# Antibody Fv substitutions against a biotin carboxyl carrier protein

The target is the biotin carboxyl carrier protein of acetyl-CoA carboxylase from an Erysipelotrichia bacterium.

Target sequence: MKIYKIKVNGKYYEVEVSAVDEVVAEIKAETKKVENVVSQGDNVILAPIAGKVLEVKVNVGDMVKKGQTVAIIEAMKLENEIQSAFAGQVSAINIKKGDDVKNKDELIVLK

Starting Fv, with heavy (H:) and light (L:) chains each numbered sequentially: VH: EVQLEQSGAELMKPGASVKISCKATGYDFTLYRMEWIKQRPGHSLEWIGEIDPENGAIYYNEKVKGKVTFTADASSNTAYMQLSSLTSEDSAVYYCARGNKTFSYWGQGTTLTVSS VL: DIELTQSPATLSVTPGDSVSLSCRASQSVDNMLHWYQQKSHESPRLLIKYASILESGIPSRFSGSGSGTDFTLSINSVETEDFGVYFCQQSRSDTITFGGGTKLDIK

The predicted pose of the binder on its target:
């Protein structure tokens, strides 16, 4: 049984793997302090770019998976899928279709 | 642990300028806007404006346009607010707070007294 | 600017009482209304965000409700540490505004 540190979207995770293949890749590892205490804080999905909200794909109460597209924002005439960096239940939606958002605006709060 | 440490109290003369600092630790400084809030004694909180330290975008409250200037130095994780042409109306406690639109973490406040 | 009117201005209670504080917006702010507590000589502390979401580390005796223009902060069984001033804040518009505050005093 091996514990692996995997970097996903700039964050390191410890993963227990039941089976492993050889990986031939150079990975720039960043040492991270591992905490065993569960935080009670909310996870907030921030706007990665300024633009106009084209669609909100979730409702309050929905369960969202990490990587799930929750909104679409138009920036520079391109549609940008806003993916959740967290899994959780939607507790607030702070945007609606037609809204203009700024970079870093809080879009969706997960529980 | 997120902390915002502000510069110390200032006693100033009318007409002077002052620069208040807010040093951030415990988070990625560029992920959140920095907010500035004024509170005169016995008064409510007044939002002054915000700066995005990633790209330098600034939004001022219309009421303070021309009075304040925001800067941020990502290399030192420090935001600054400069107040110019001080009057007694500028006497207040000034807070920095971490954005974005809700203010989860606040500095300890910087007391500014403008007295002739 | 969106004006926030808090009532009452002062509320005197005995520890153990349950209270409700009102915040009314001059126009709809949807759910984008947040509540803060400020004790004497301290910075404000976020209690409730987006009308009803309890901030991490805040006691469950605090709760928020409302949407649109009318909002309520409720404290179930006030404790001595709860005395201070409570502010509402809206973030619906680009210009952020605060209410005038409600002072919660010991009776």
């Amino acid at each position: 049984m091996k514990i692996y540190k995997i970097k996903v979207n700039g964050k390191y995770y410890e993963v227990e793997v039941s089976a492993v293949d050889e990986v031939v890749a150079e990975i720039k590892a960043e040492t991270k302090k591992v905490e065993n205490v569960v935080s009670q804080g909310d996870n907030v999905i921030l706007a990665p770019i300024a633009g106009k909200v084209l669609e909100v794909k979730v409702n309050v109460g929905d369960m969202v998976k990490k990587g799930q597209t929750v909104a679409i924002i138009e920036a520079m005439k391109l549609e940008n899928e806003i993916q959740s960096a967290f899994a959780g239940q939607v507790s607030a939606i702070n945007i609606k279709k037609g809204d203009d958002v700024k970079n870093k605006d809080e879009l969706i709060v997960l529980k | 642990e997120v902390q915002l440490e502000q510069s110390g109290a200032e006693l100033m003369k009318p007409g002077a300028s002052v620069k208040i600092s807010c040093k951030a630790t415990g988070y990625d400084f560029t992920l959140y806007r920095m907010e500035w809030i004024k509170q005169r004694p016995g008064h409510s909180l007044e939002w002054i404006g915000e700066i995005d330290p990633e790209n330098g975008a600034i939004y001022y409250n219309e009421k303070v346009k021309g009075k304040v200037t925001f800067t941020a130095d990502a290399s030192s994780n420090t935001a600054y607010m400069q107040l110019s042409s001080l009057t007694s109306e500028d006497s207040a406690v000034y807070y920095c707070a971490r954005g974005n639109k809700t203010f989860s973490y606040w500095g300890q406040g910087t007391t500014l007294t403008v007295s002739s | 600017d969106i004006e926030l009117t808090q009532s009452p201005a002062t509320l005197s209670v005995t520890p153990g009482d349950s209270v409700s504080l009102s915040c009314r917006a001059s126009q709809s702010v949807d759910n984008m209304l947040h509540w803060y507590q400020q004790k004497s000589h301290e910075s404000p502390r976020l209690l409730i965000k987006y009308a009803s979401i309890l901030e991490s580390g805040i006691p469950s005796r605090f709760s928020g409700s409302g949407s649109g223009t009318d909002f309520t902060l409720s404290i179930n069984s006030v404790e001595t540490e709860d005395f201070g001033v409570y502010f509402c804040q809206q973030s619906r518009s680009d210009t952020i505004t605060f209410g005038g505050g409600t002072k919660l005093d010991i009776k």

All structures and binding effects described here, however plausible, are computed and have not been measured.

## CDR-L2 and the adjacent framework

With L:S56H, the Fv is predicted to bind about as readily as the starting design, which is the initial template. In CDR-L2, L:S56 rests against target Q40 and hydrogen-bonds to the backbone of target G41. Histidine makes no lasting contact with the target. Since giving up these interactions has no evident cost, they probably contribute little. The template keeps serine.

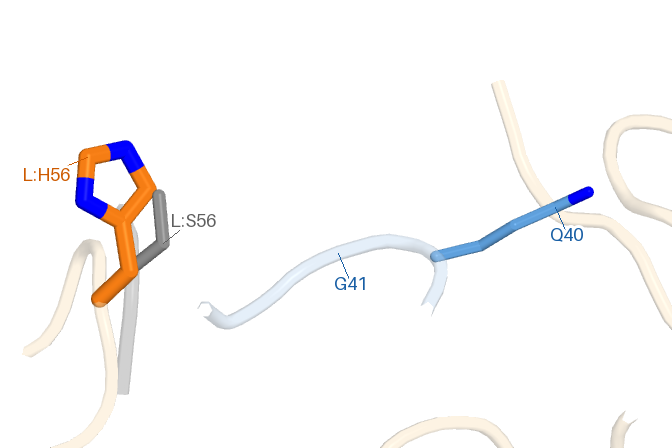
L:S56H near target Q40 and G41, with the old side chain in gray, the new one in orange and target residues in blue. The close-ups each come from a single predicted structure, whose polar contacts are dashed; the discussion ignores those that don't recur across predictions.

L:K49D is evaluated next, and its predicted effect on binding is unfavorable. The framework residue L:K49 lies against target D42 and forms a salt bridge with it. The mutant cannot be placed reliably on the target, so its contacts are unknown. A likely explanation is that aspartate removes the ion pair and sets a negative charge opposite another carboxylate. Lysine is retained.

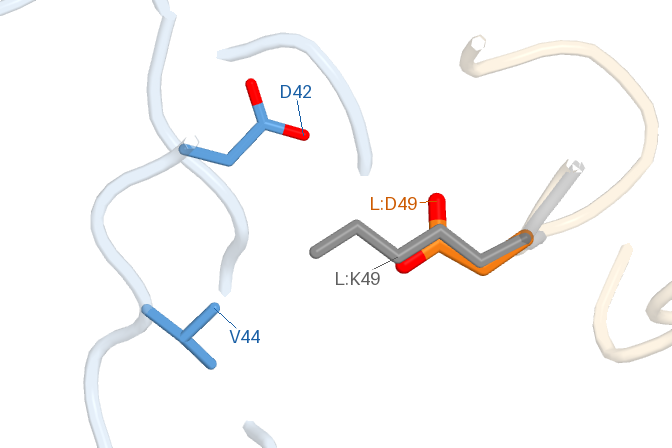
L:K49D laid onto the template's pose, with target D42 and V44.

## Heavy-chain loops around target K104 and D105

If H:T30N is introduced, the expected result is essentially no change in binding. In CDR-H1, H:T30 makes a backbone hydrogen bond to target K104, whereas asparagine only grazes that residue. The bond appears to be dispensable, perhaps because other heavy-chain residues also hold this lysine. The template is unchanged.

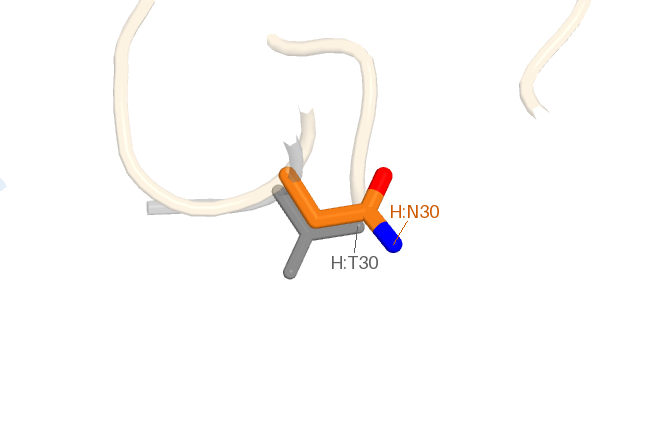
H:T30N, with no target residue near enough to be drawn.

Carrying H:R33Y, the Fv is predicted to bind less readily. H:R33, also in CDR-H1, forms a salt bridge with target D105 and a hydrogen bond to the backbone of target N103, although it sits close to the like charge of target K102. No dependable pose emerges for the mutant. Tyrosine would relieve the repulsion but cannot form the ion pair, which suggests that arginine's favorable interactions outweigh the cost of its position. Arginine stays.

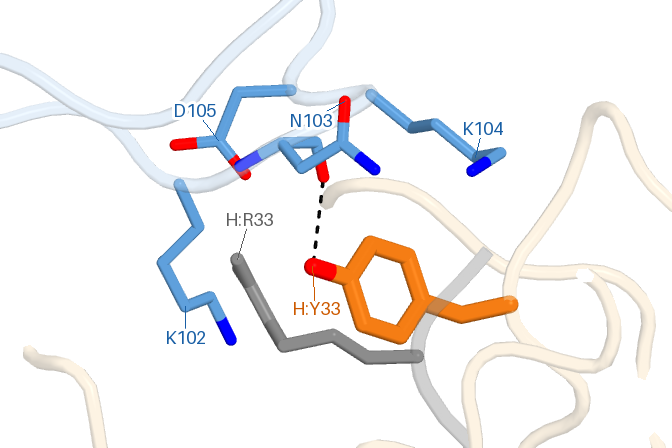
H:R33Y with target K102, N103, K104 and D105.

For H:K101R, the computed effect on binding is favorable. In CDR-H3, the original lysine lies against target D105 and pairs with its charge. Arginine preserves both interactions and adds hydrogen bonds to the backbone of target N94 and E106. Its broad guanidinium group can donate hydrogen bonds in several directions, which plausibly lets it reach these partners while holding the salt bridge.

The light chain adjusts as well: L:M32 comes to rest against target N94, while L:Y50 loses its hydrogen bond to that residue. This mutant becomes the template.

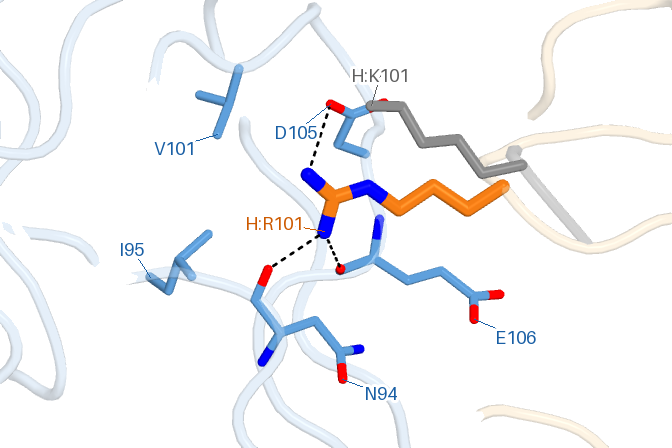
H:K101R with target N94, I95, V101, D105 and E106, the previous binder laid onto the new pose.

## Acidic residues facing the target's lysines

Introducing L:D30V is expected to impair binding severely. In CDR-L1, L:D30 forms a salt bridge with target K96. Valine has neither a charge nor a polar side-chain group to offer that lysine, and the modelled complex becomes uncertain. The aspartate may also offset the positive charge of L:R92, which lies near target K96 in the starting design. The substitution is not carried forward.

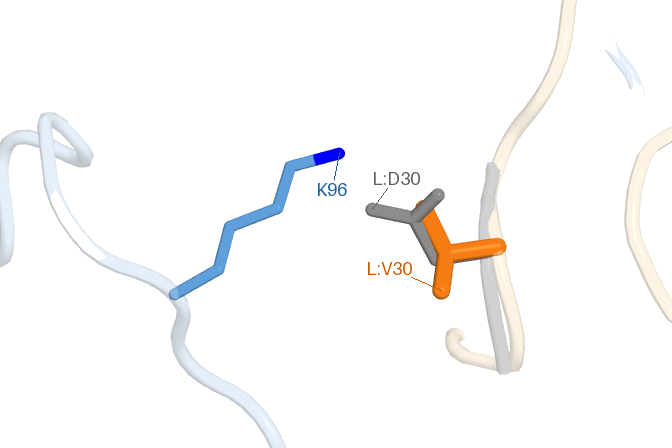
L:D30V laid onto the template's pose, with target K96.

With H:E50W, the Fv is predicted to bind far less readily. H:E50 in CDR-H2 is the salt-bridge partner of target K102, and the mutant has no well-defined position on the target. Tryptophan removes the countercharge from a lysine that also has H:R33 nearby, and its large ring may be hard to accommodate. This mutant alone cannot separate the effect of charge from that of size. Glutamate is kept.

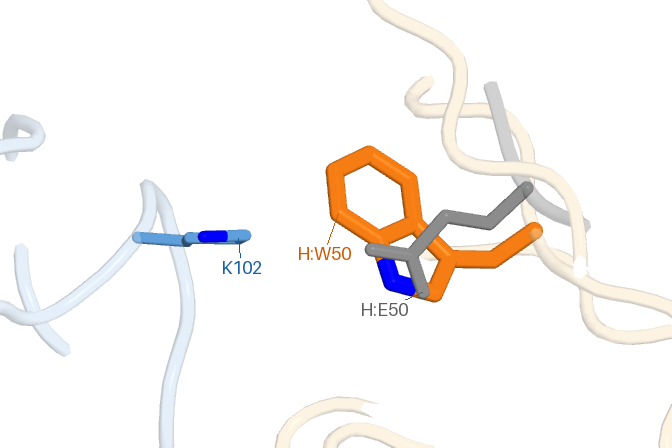
H:E50W with target K102.

Evaluation of H:D52Q gives a strongly unfavorable prediction for binding. In the template, this CDR-H2 aspartate hydrogen-bonds to target N103, lies against target K104 and forms a salt bridge with the lysine. The mutant yields no trustworthy binding mode. Glutamine can still make hydrogen bonds, but it is neutral and one carbon longer, so polarity alone seems insufficient here. The template retains the short, charged side chain.

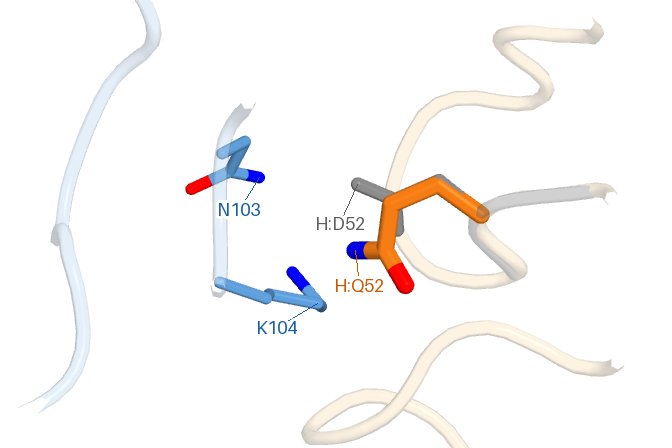
H:D52Q laid onto the template's pose, with target N103 and K104.

## CDR-H1 and the light-chain surface

If H:Y32W is made, binding is expected to weaken. H:Y32 in CDR-H1 has only marginal contact with target K104, and tryptophan merely brushes target K104 and E106. The larger changes lie elsewhere, because the pose shifts. H:R101 loses its hydrogen bonds to the backbone of target N94 and E106 and ends up near the like charge of target K102, while L:Y50 regains its bond to target N94.

The bigger ring thus appears to disturb the CDR-H3 contacts without adding a substantial one of its own. Tyrosine remains.

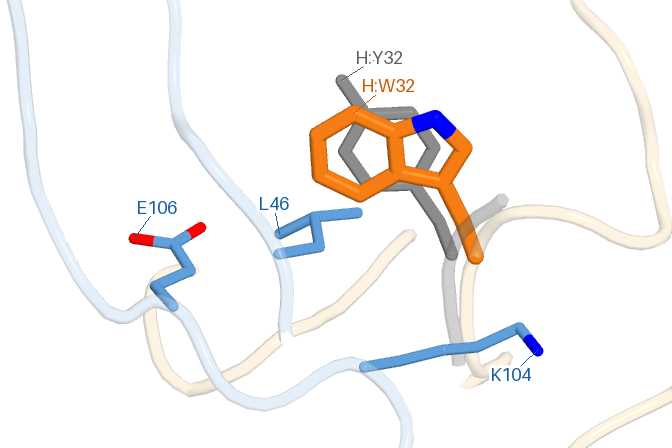
H:Y32W with target L46, K104 and E106, the previous binder laid onto the new pose.

With H:T30E, the Fv is predicted to bind much as before. Glutamate keeps the backbone hydrogen bond that threonine makes to target K104, but its carboxylate gains no salt bridge. Threonine, asparagine and glutamate all give similar outcomes, consistent with a side chain that does little at the interface. The template keeps threonine.

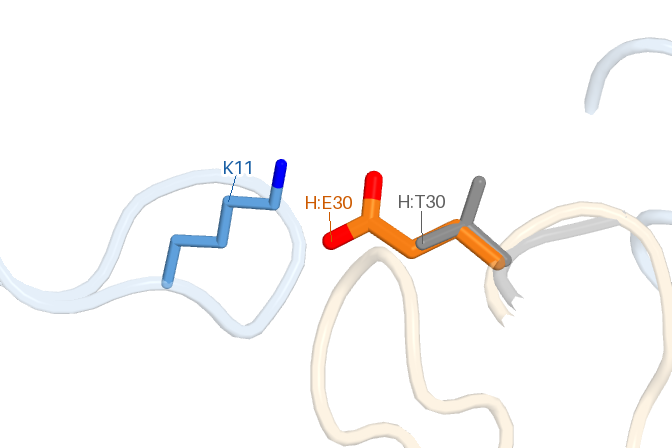
H:T30E with target K11, the previous binder laid onto the new pose.

The computed assessment of L:I53T is strongly unfavorable for binding. In CDR-L2, L:I53 makes a nonpolar contact with V109, on a strand of the target. Threonine is similarly branched, but it is smaller and carries a hydroxyl group, and the mutant cannot be positioned with confidence. The size of the effect suggests that this hydrophobic contact matters even in a largely polar interface. Isoleucine is retained.

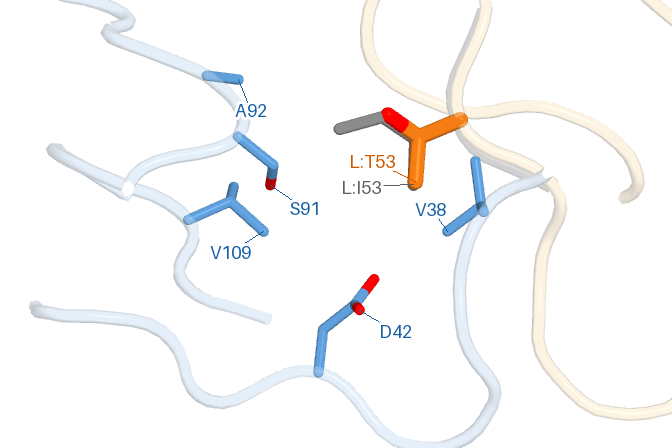
L:I53T laid onto the template's pose, with target V38, D42, S91, A92 and V109.

If L:M32N is introduced, the prediction is improved binding. Methionine at this CDR-L1 position simply leans on target N94, whereas asparagine hydrogen-bonds to that residue's backbone. Elsewhere, L:D94 gains a backbone hydrogen bond to target K102, and H:R101 loses its bond to the backbone of target E106.

A short amide probably suits this polar stretch of the target better than a long, flexible, nonpolar side chain, although the accompanying rearrangement may contribute. The mutant, which also carries H:K101R, becomes the template.

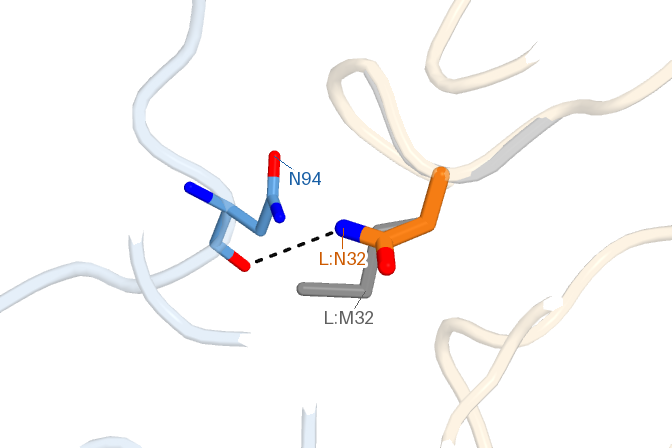
L:M32N with target N94, the previous binder laid onto the new pose.

## CDR-H3 and the heavy-chain periphery

With H:R101V, the Fv is predicted to bind much less readily. Valine still touches target D105, but it has neither arginine's salt bridge to that residue nor its hydrogen bond to the backbone of target N94. The losses spread: H:R33 no longer lies against target K102, and both L:N32 and L:D94 lose their hydrogen bonds to the target. L:Y50 recovers its bond to target N94, evidently without compensating.

Taken together, lysine, arginine and valine suggest that the position needs a long, positive side chain and benefits from extra hydrogen-bond donors. Arginine stays in the template.

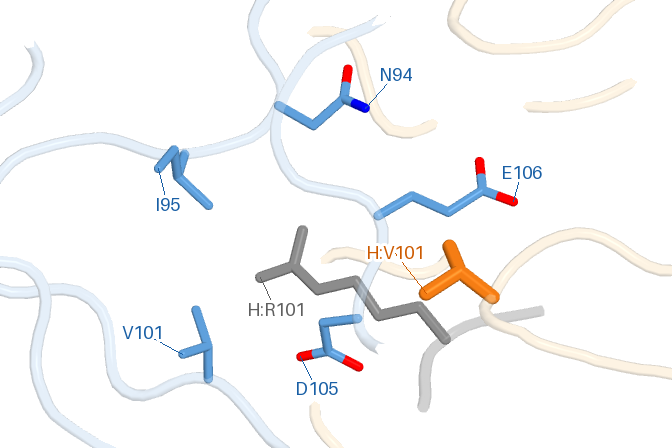
H:R101V with target N94, I95, V101, D105 and E106.

When H:N100L is evaluated, the predicted effect on binding is highly unfavorable. H:N100 in CDR-H3 sits against target K104 and hydrogen-bonds to its backbone. The mutant's placement is too uncertain to show what replaces these contacts. Leucine is similar in shape to asparagine but lacks the amide, so it may leave a polar backbone group covered and without a partner. The substitution is set aside.

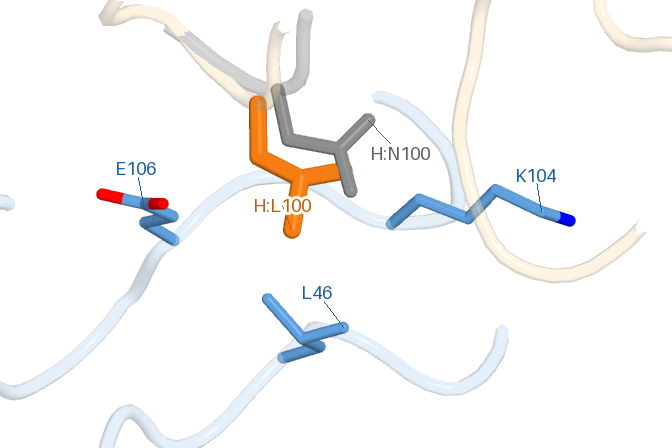
H:N100L laid onto the template's pose, with target L46, K104 and E106.

Introducing H:A57V is expected to improve binding. Neither alanine nor valine at this CDR-H2 position makes a persistent contact with the target, so the contacts do not explain the result. Valine might help support the loop that carries H:D52 and H:E54, but this is conjecture. The mutant becomes the template.

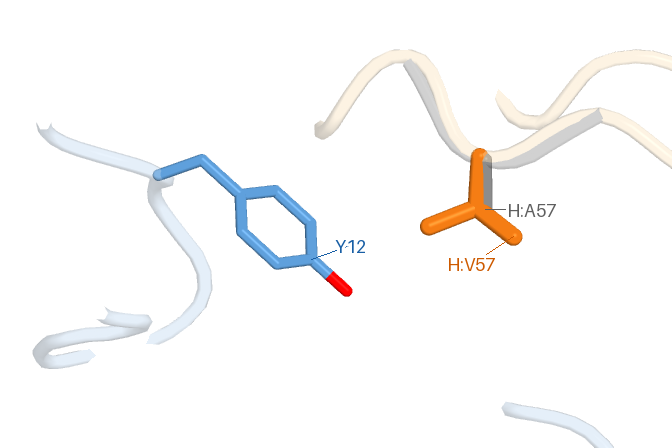
H:A57V with target Y12, the previous binder laid onto the new pose.

With H:G26L, the Fv is predicted to bind about as well as the template. H:G26 in CDR-H1 only skims target Q40, and leucine establishes no stable contact. The added nonpolar bulk apparently finds no partner at this edge of the interface. Glycine is kept.

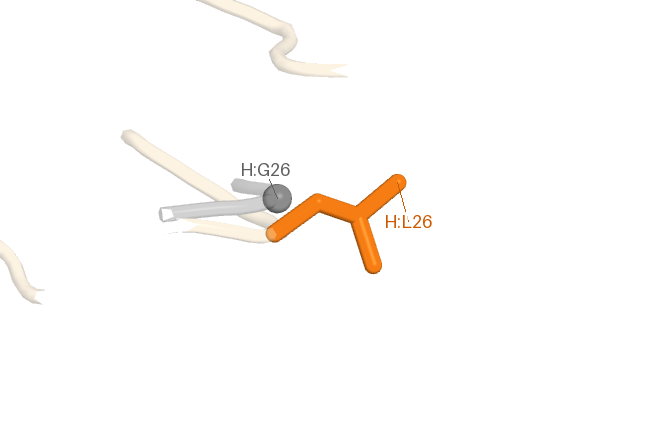
H:G26L, with no target residue near enough to be drawn.

## The interface as a whole

The best design combines H:K101R, L:M32N and H:A57V. It is predicted to bind far better than the starting Fv, and its interface is modelled with confidence.

Final Fv: VH: EVQLEQSGAELMKPGASVKISCKATGYDFTLYRMEWIKQRPGHSLEWIGEIDPENGVIYYNEKVKGKVTFTADASSNTAYMQLSSLTSEDSAVYYCARGNRTFSYWGQGTTLTVSS VL: DIELTQSPATLSVTPGDSVSLSCRASQSVDNNLHWYQQKSHESPRLLIKYASILESGIPSRFSGSGSGTDFTLSINSVETEDFGVYFCQQSRSDTITFGGGTKLDIK

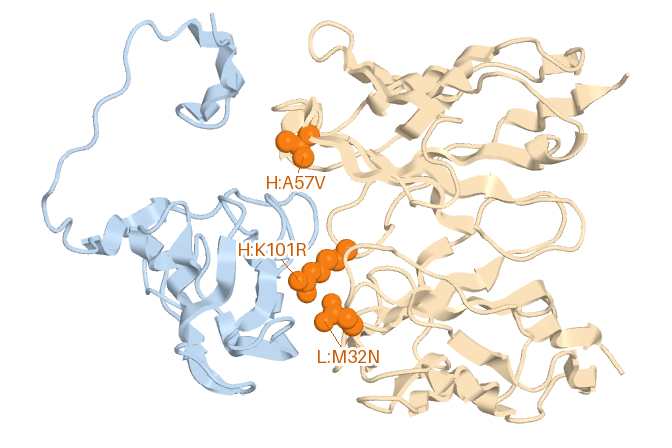
The final complex, with the target in pale blue, the binder in pale orange and the side chains that differ from the start as orange spheres.

The predictions favor a binder that matches the target's charges site by site. Target K96, K102 and K104 call for acidic partners at L:D30, H:E50 and H:D52, respectively. Target D42 calls for a basic partner at L:K49, and target D105 for basic partners at H:R33 and H:R101, with arginine preferred to lysine at H:101. H:E54 and L:R92 also form salt bridges in the final model, to target K104 and D99, but their contributions are untested.

Around these pairs, the predictions favor short amides that bond to the target's backbone, with H:N100 at target K104 and L:N32 at target N94. Target V109 is better served by the hydrophobic L:I53 than by a smaller polar residue. Valine is preferred to alanine at H:57 for reasons that remain unclear, while H:26, H:30 and L:56 tolerate the substitutions tried without evident gain.

The changes to avoid, according to these models, are neutralizing or reversing the tested salt-bridge partners, making H:100 nonpolar, weakening the hydrophobic contact at L:53, and enlarging the ring at H:32.